Designing a minibinder against a bacterial DUF507 domain-containing protein

The target is a bacterial DUF507 domain-containing protein: MRLSKHKIEYLSDRILKLIQNHGQIHILANEDLLVRAVDDAVMENMRAEDEIDAEVEGLISQNVDEIRAMDMDMGALRSKMKREIARKRNFTL

The starting binder is: MRRRRVRARLRGAELEIEARDGRELYELFAEIAEEAGSPEGAAAAINMFMEILQSMAESPEGRELLEELRSSPHERPSEALEVLREFLQ

Predicted structure:
Amino acid sequence: MRLSKHKIEYLSDRILKLIQNHGQIHILANEDLLVRAVDDAVMENMRAEDEIDAEVEGLISQNVDEIRAMDMDMGALRSKMKREIARKRNFTL
Amino acid sequence: MRRRRVRARLRGAELEIEARDGRELYELFAEIAEEAGSPEGAAAAINMFMEILQSMAESPEGRELLEELRSSPHERPSEALEVLREFLQ
Repeated sequence: MRLSKHKIEYLSDRILKLIQNHGQIHILANEDLLVRAVDDAVMENMRAEDEIDAEVEGLISQNVDEIRAMDMDMGALRSKMKREIARKRNFTL
Repeated sequence: MRRRRVRARLRGAELEIEARDGRELYELFAEIAEEAGSPEGAAAAINMFMEILQSMAESPEGRELLEELRSSPHERPSEALEVLREFLQ
């Protein structure tokens, strides 16, 4: 899990202020739930990305011998696998 | 051109979204995603917008705005924001 308290707090505060201060968005009720919703959305997004990263590493671990035989650029392989899994999950990177 | 005001919700928070047409609605969300501070912030914002858009479809005026958003060509492509248009398909 690559959660950073500072990053979550920074992103949540920034997004919340963008919503609260946008002239086309009017908060009618339950603003405390909006604050929580933004926090949760940032945390959920970062958790989902960590899950994709973990799946990539798991697939690599399951195929170590085959991957070593291919003499591949591991950075490029990880990036490609991550994009493919994200695409299958409709997850925006 | 008339301004439309459409009720929306996000996880219990009650909102009203003001837009003249679907293009302006798209630009509203695009602005927020672009200012979200990082790719991670933009992605989180887009996922919230999908929920907001679903709640807007509960009214006839909201459905009209969403159809306009879905069918309108955008002049500035954004890969992250193209997801919103595809979500409405």

All structures and binding outcomes here are computed predictions, not laboratory measurements.

1. Does A36V/A44I/M48I compromise the starting binder's hold on the target? It doesn't; predicted binding is far stronger. Binder Ile44 reaches target Ile15 and Met46, which alanine did not. Binder Ile48 trades target Val38 for Ile15, and binder Val36 stays against that same Ile15. Branched nonpolar side chains plausibly bury this patch better, though no single change can take the credit. This design becomes the template, the running best on which new changes are made.

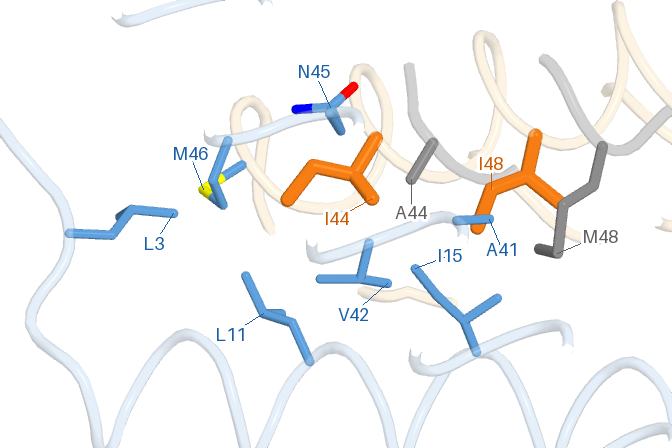
A44I/M48I near target Ile15, Ala41 and Met46, with old side chains gray, new ones orange and target residues blue. Each close-up shows one of several predicted models, with close polar atoms joined by dashes; only those that persist from model to model count as bonds in the text.

2. Does R11H/L15K/I32V hurt or help binding? It is predicted to hurt badly, so the template stays. Binder Lys15 puts a charge against target Ile25 and Ile27, probably a costly place to bury one. The smaller binder Val32 loses target His22 and only grazes Leu18. Binder His11 keeps arginine's neighbours and adds target Ala37.

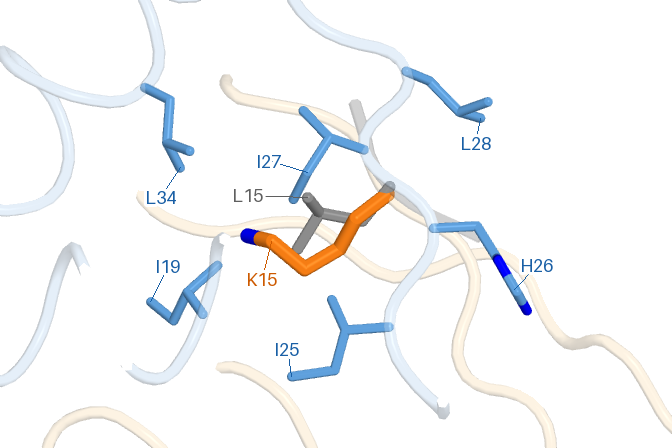
L15K beside target Ile25 and Ile27.

3. If we swap in R5S/L10I/I44Q, does the binder hold on any differently? Yes, its modelled hold is much weaker. Binder Gln44 hydrogen-bonds to target Asn45 but gives up Ile15 and Met46, suggesting that a polar bond is a poor trade for nonpolar burial here. Binder Ile10 loses target Val38, while binder Ser5 forfeits only a faint contact with target His26.

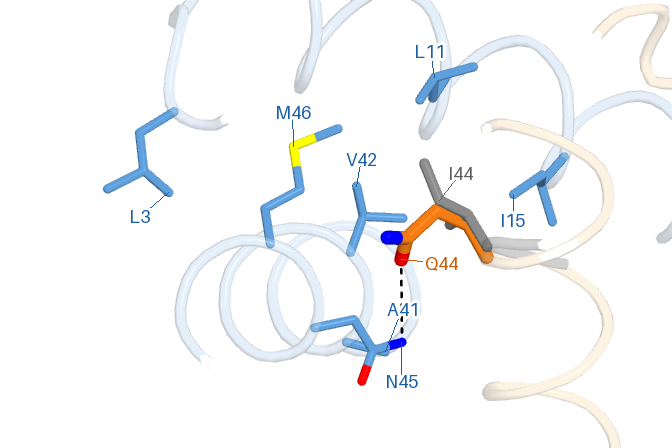
I44Q among target Ile15, Val42, Asn45 and Met46.

4. Does L10V/I44T/N47H compromise binding? Yes, severely, in the prediction. Binder His47 still lies against target Phe91 but lacks asparagine's hydrogen bonds to target Asn45 and Thr92. The shorter binder Thr44 keeps target Ile15 yet misses Asn45 and Met46, and binder Val10 shifts from target Ala37 and Val38 to Leu34. Any of these losses could contribute.

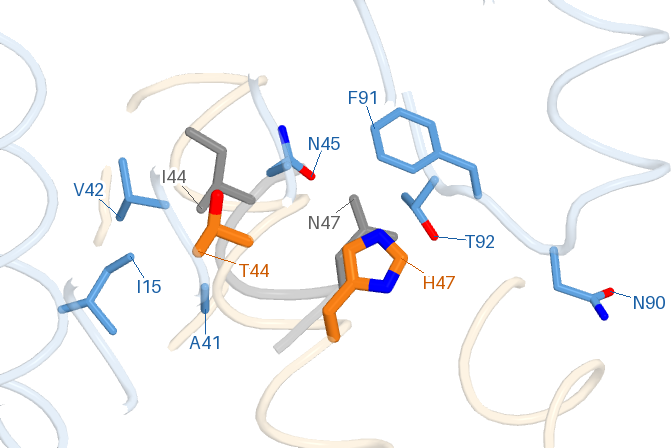
I44T/N47H near target Ile15, Asn45, Phe91 and Thr92.

5. Does L15M/E35A/V36A help or hurt? It hurts predicted binding. Back at alanine, binder position 36 loses target Ile15, though its backbone bonds to target Arg14. Binder Ala35 keeps glutamate's contacts, and binder Met15 adds target Ile25 to Ile27. Thinner cover over target Ile15 is one plausible cause.

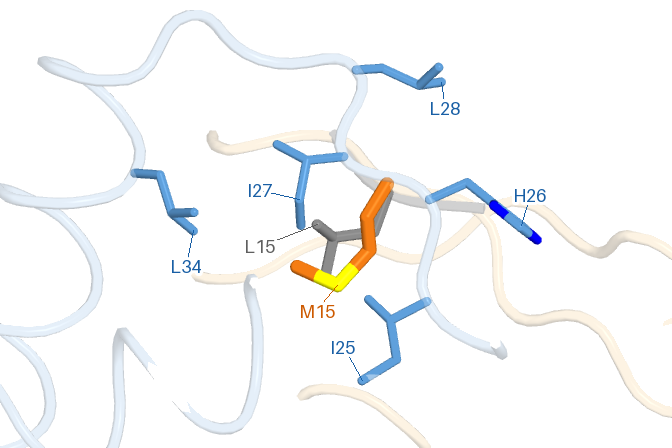
L15M beside target Ile25 and Ile27.

6. With E18S/A19N/V36I swapped in, does the hold change? Yes, it is expected to loosen. Binder Ser18 keeps its backbone bonds to target Gln24 but loses the hydrogen bond to target His26. Binder Ile36, although larger than valine, only brushes target Ile15, and binder Ile44 loses that residue too, so the extra bulk may fit poorly. Binder Asn19 remains peripheral.

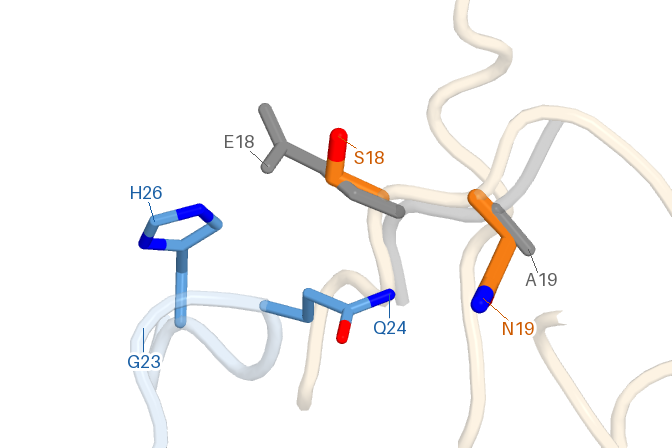
E18S/A19N beside target Gln24 and His26.

7. Does R11F/I17H/E31L compromise binding? Yes, computed binding weakens. Binder Phe11 adds target Glu44, binder His17 adds target Gln24, and binder position 31 stays marginal. Nearby, however, binder Ile32 comes away from target Leu18 and His22. A polar histidine against target Ile25 may unsettle this patch, but the contacts do not single out a cause.

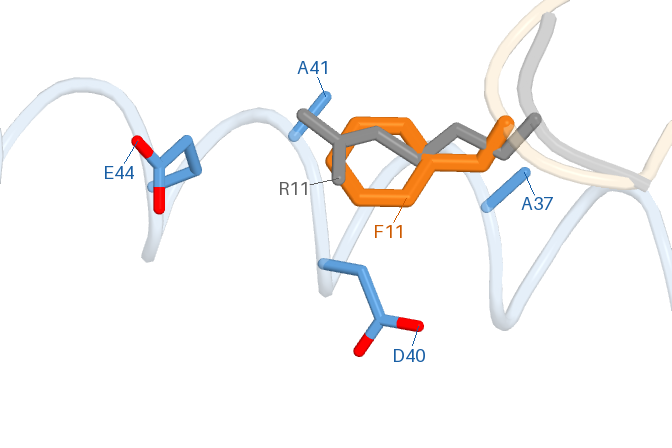
R11F near target Asp40, Ala41 and Glu44.

8. Does R11H/G41L/N47E hurt or help? It hurts greatly, as modelled. Binder Glu47 has no lasting target contact, whereas asparagine engaged target Asn45, Phe91 and Thr92, so a neutral amide seems better suited there. Binder His11 moves from target Asp40 and Ala41 to Ala37. Binder Leu41 settles against target Leu11 and Ile15 without rescuing the design.

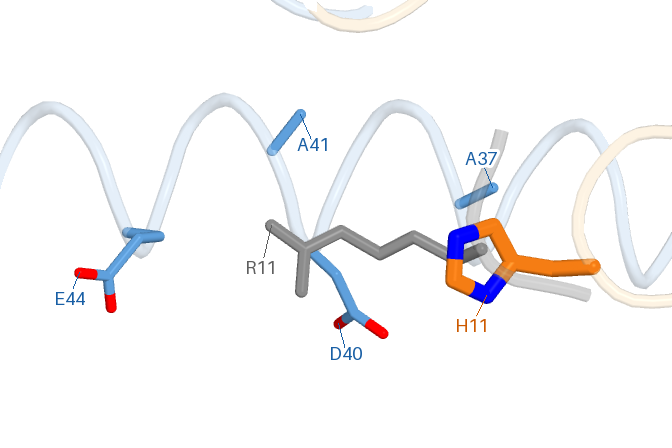
R11H near target Ala37, Asp40 and Ala41.

9. If we swap in R11G/D21S/I44A, is the grip any different? Yes, much of the predicted grip is lost. Binder Ala44 meets target Val42 and Asn45 but appears too short for Ile15 and Met46. Without a side chain, binder Gly11 gives up target Asp40 and Ala41. Binder position 21 is off the interface either way.

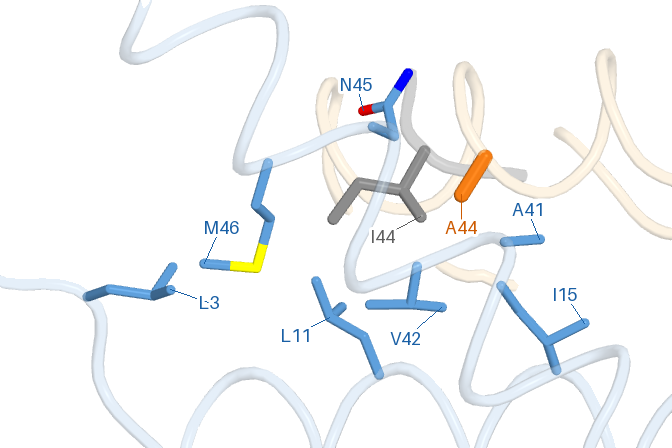
I44A among target Ile15, Val42, Asn45 and Met46.

10. Is binding compromised by E16S/E18L/V36E? Yes, it is predicted to fall sharply. Binder Glu36 leaves target Ile15 for a salt bridge with target Arg14, probably a poor exchange for nonpolar cover. Binder Ser16 and Leu18 preserve the backbone pairing with the target's strand, but leucine cannot make glutamate's hydrogen bond to target His26.

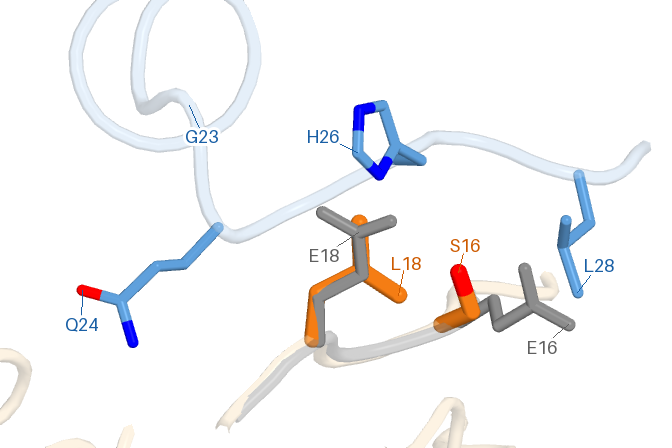
E16S/E18L along target Gln24, His26 and Leu28.

11. Does R7Y/I17T/E31L help or hurt binding? It hurts, by computation. Binder Thr17, smaller and more polar than isoleucine, loses target Ile25, and binder Ile44 slips off target Ile15. These losses may explain the result, since binder Tyr7 rests on target Leu28 just as arginine did and binder position 31 had little contact to lose.

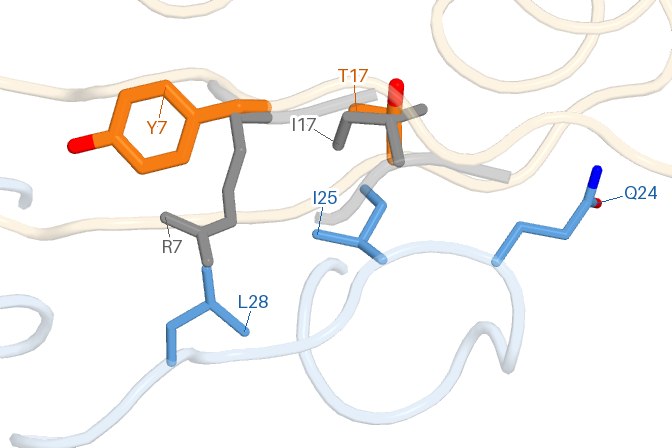
R7Y/I17T near target Gln24, Ile25 and Leu28.

12. If we swap in M50K/A80S/V83P, does the binder hold on differently? Yes, it is predicted to hold on better. Where methionine only skimmed target Asn90 and Thr92, binder Lys50 hydrogen-bonds to both, including the Asn90 backbone. Its long, amine-tipped side chain seems suited to these exposed oxygens. Binder Ser80 and Pro83 make no lasting target contact but could contribute indirectly. All three changes join the template.

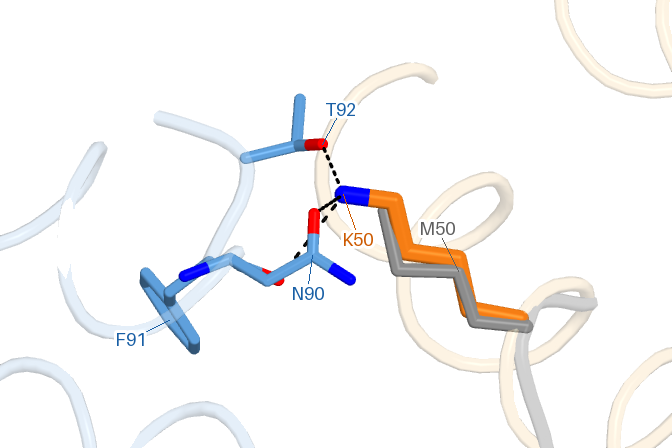
M50K beside target Asn90, Phe91 and Thr92.

13. Does A13V/I44A/K50S compromise the new template's binding? Yes, modelled binding drops steeply. Binder Ala44 retains target Asn45 but loses Ile15, Val42 and Met46, while binder Ser50 loses lysine's hydrogen bonds. Binder Val13 sits on target Leu33 and Leu34 as alanine did, so the shortened side chains are the likelier cause.

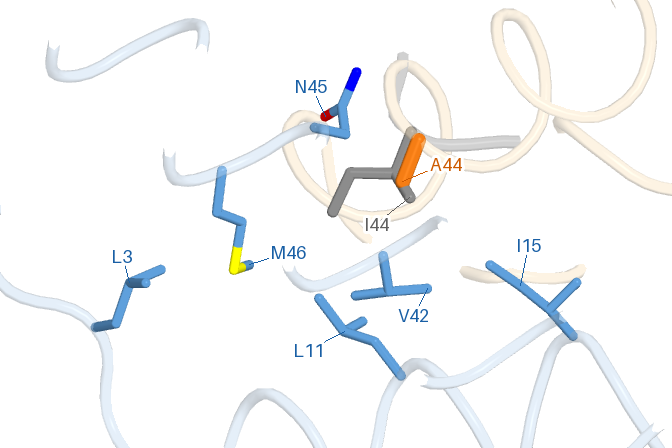
I44A near target Ile15, Val42, Asn45 and Met46.

14. Does L15F/E40D/N47T hurt or help? It is expected to hurt a great deal. Binder Thr47 scarcely reaches target Asn45 and Thr92, again suggesting that asparagine's hydrogen bonds matter. Binder Phe15 moves from target Ile27 to Ile25. Binder Asp40 trades target Leu3 for a salt bridge with Lys7, but also sits near the like charge of target Glu49.

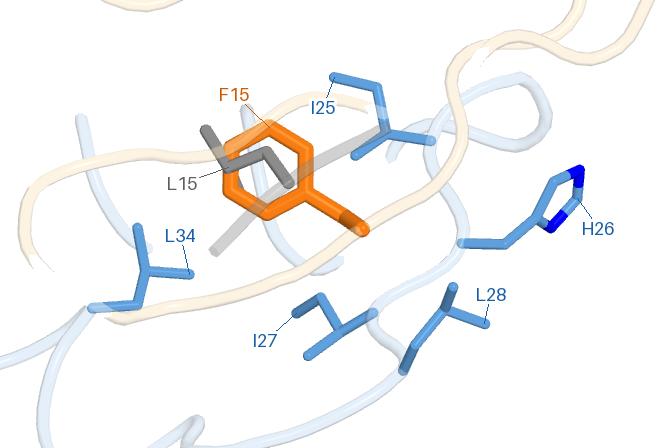
L15F beside target Ile25 and Ile27.

15. With E18K/L28I/I46E in place, does the hold differ? Yes, the computed hold weakens. Binder Lys18 keeps its backbone bonds but loses the side-chain contacts with target Gln24 and His26. Binder Ile28 and Glu46 keep their predecessors' partners. Binder Val36 and Ile44 both lose target Ile15, so part of the cost may be indirect.

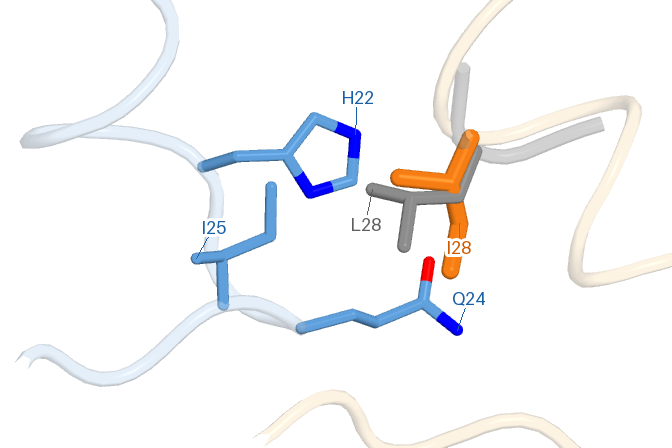
L28I beside target His22, Gln24 and Ile25.

16. Does A13L/E18N/Q89W compromise binding? Yes, predicted binding declines. Binder Asn18, shorter than glutamate and uncharged, loses target His26. Binder Leu13 adds target Ala37, but binder Leu10 comes off target Val38, perhaps through crowding. Binder Trp89, like the glutamine it replaces, stays clear of the target.

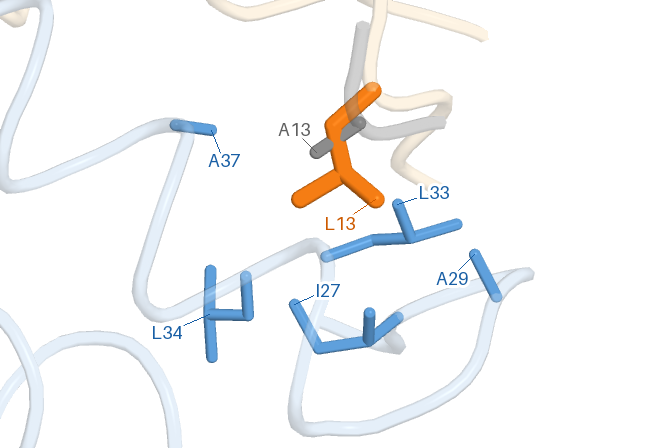
A13L near target Leu33, Leu34 and Ala37.

17. Does L10V/I44A/E82R help or hurt? It hurts modelled binding severely. As in round 4, binder Val10 leaves target Ala37 and Val38 for Leu34. Binder Ala44 lies against target Ala41 and Val42 but loses Ile15, Asn45 and Met46, and binder Arg82 merely grazes target Thr92. The smaller side chains probably leave the target's helical face underfilled.

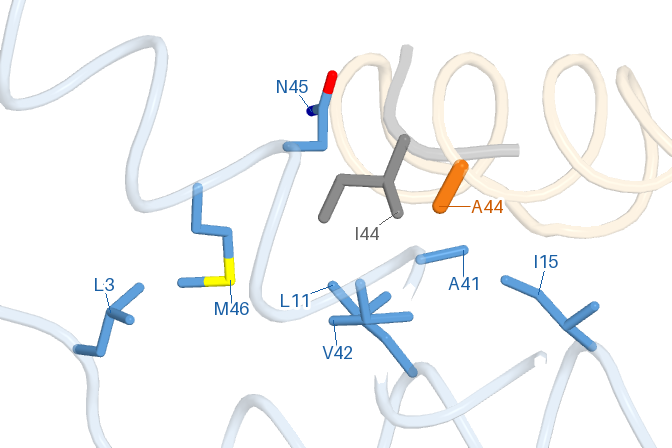
I44A among target Ile15, Ala41, Val42 and Met46.

18. If we swap in I44M/N47D/L88K, does the binder grip any differently? Yes, its predicted grip weakens. Binder Met44 keeps isoleucine's partners and adds target Leu11. Binder Asp47 still bonds to target Thr92 but loses Asn45 and Phe91, perhaps because it lacks asparagine's neutral, hydrogen-donating amide. Binder Val36 also loses target Ile15, while binder Lys88 lies outside the interface.

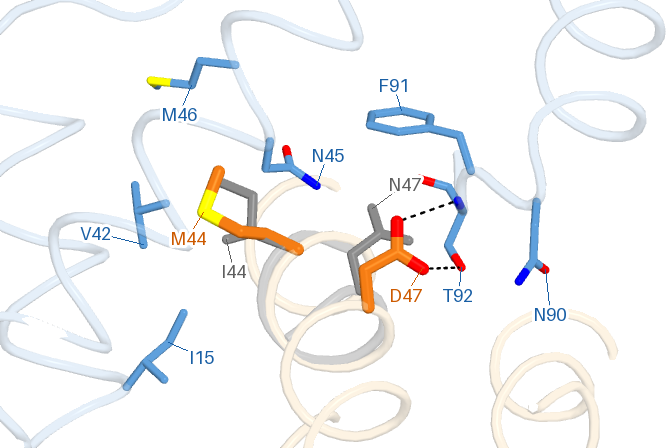
I44M/N47D near target Ile15, Asn45, Phe91 and Thr92.

The best design overall comes from round 12. It carries A36V/A44I/M48I/M50K/A80S/V83P and is predicted to bind far better than the start, with a confidently modelled interface.

Its sequence is: MRRRRVRARLRGAELEIEARDGRELYELFAEIAEEVGSPEGAAIAINIFKEILQSMAESPEGRELLEELRSSPHERPSESLEPLREFLQ

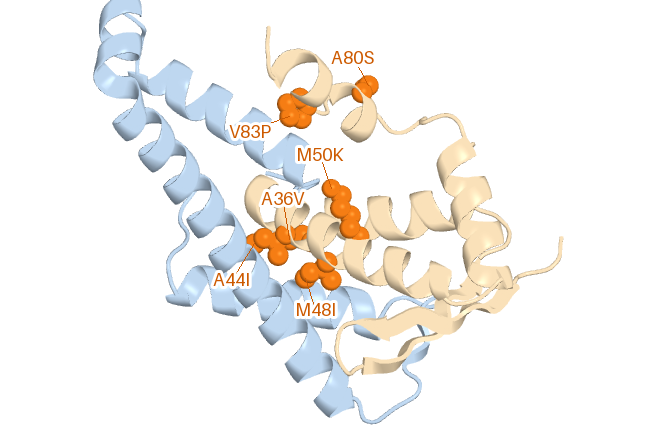
The final complex, with the target pale blue, the binder pale orange and side chains that differ from the start as orange spheres.

The predictions favor branched nonpolar side chains around target Ile15: binder Val36, Ile44 and Ile48, with Ile44 also reaching target Val42, Asn45 and Met46. At target Asn90 to Thr92, they favor hydrogen bonding through the neutral amide of binder Asn47 and the long reach of binder Lys50.

They also favor a binder strand whose backbone, at positions 14, 16 and 18, pairs with target Leu28, His26 and Gln24, with the side chain of binder Glu18 bonding to target His26. Nonpolar support comes from binder Leu10 on target Ala37 and Val38, binder Leu15 on target Ile27, and binder Ile32 on target Leu18 and His22.

Because the changes come in groups, each preference is an inference. On that basis, the predictions argue against small or polar residues at binder position 44, charges at 15 or 36, polar residues at 17, and replacing binder Leu10, Glu18 or Asn47. An added salt bridge is no assurance of progress: the one between binder Arg11 and target Glu44 appears repeatedly in designs predicted to bind more weakly.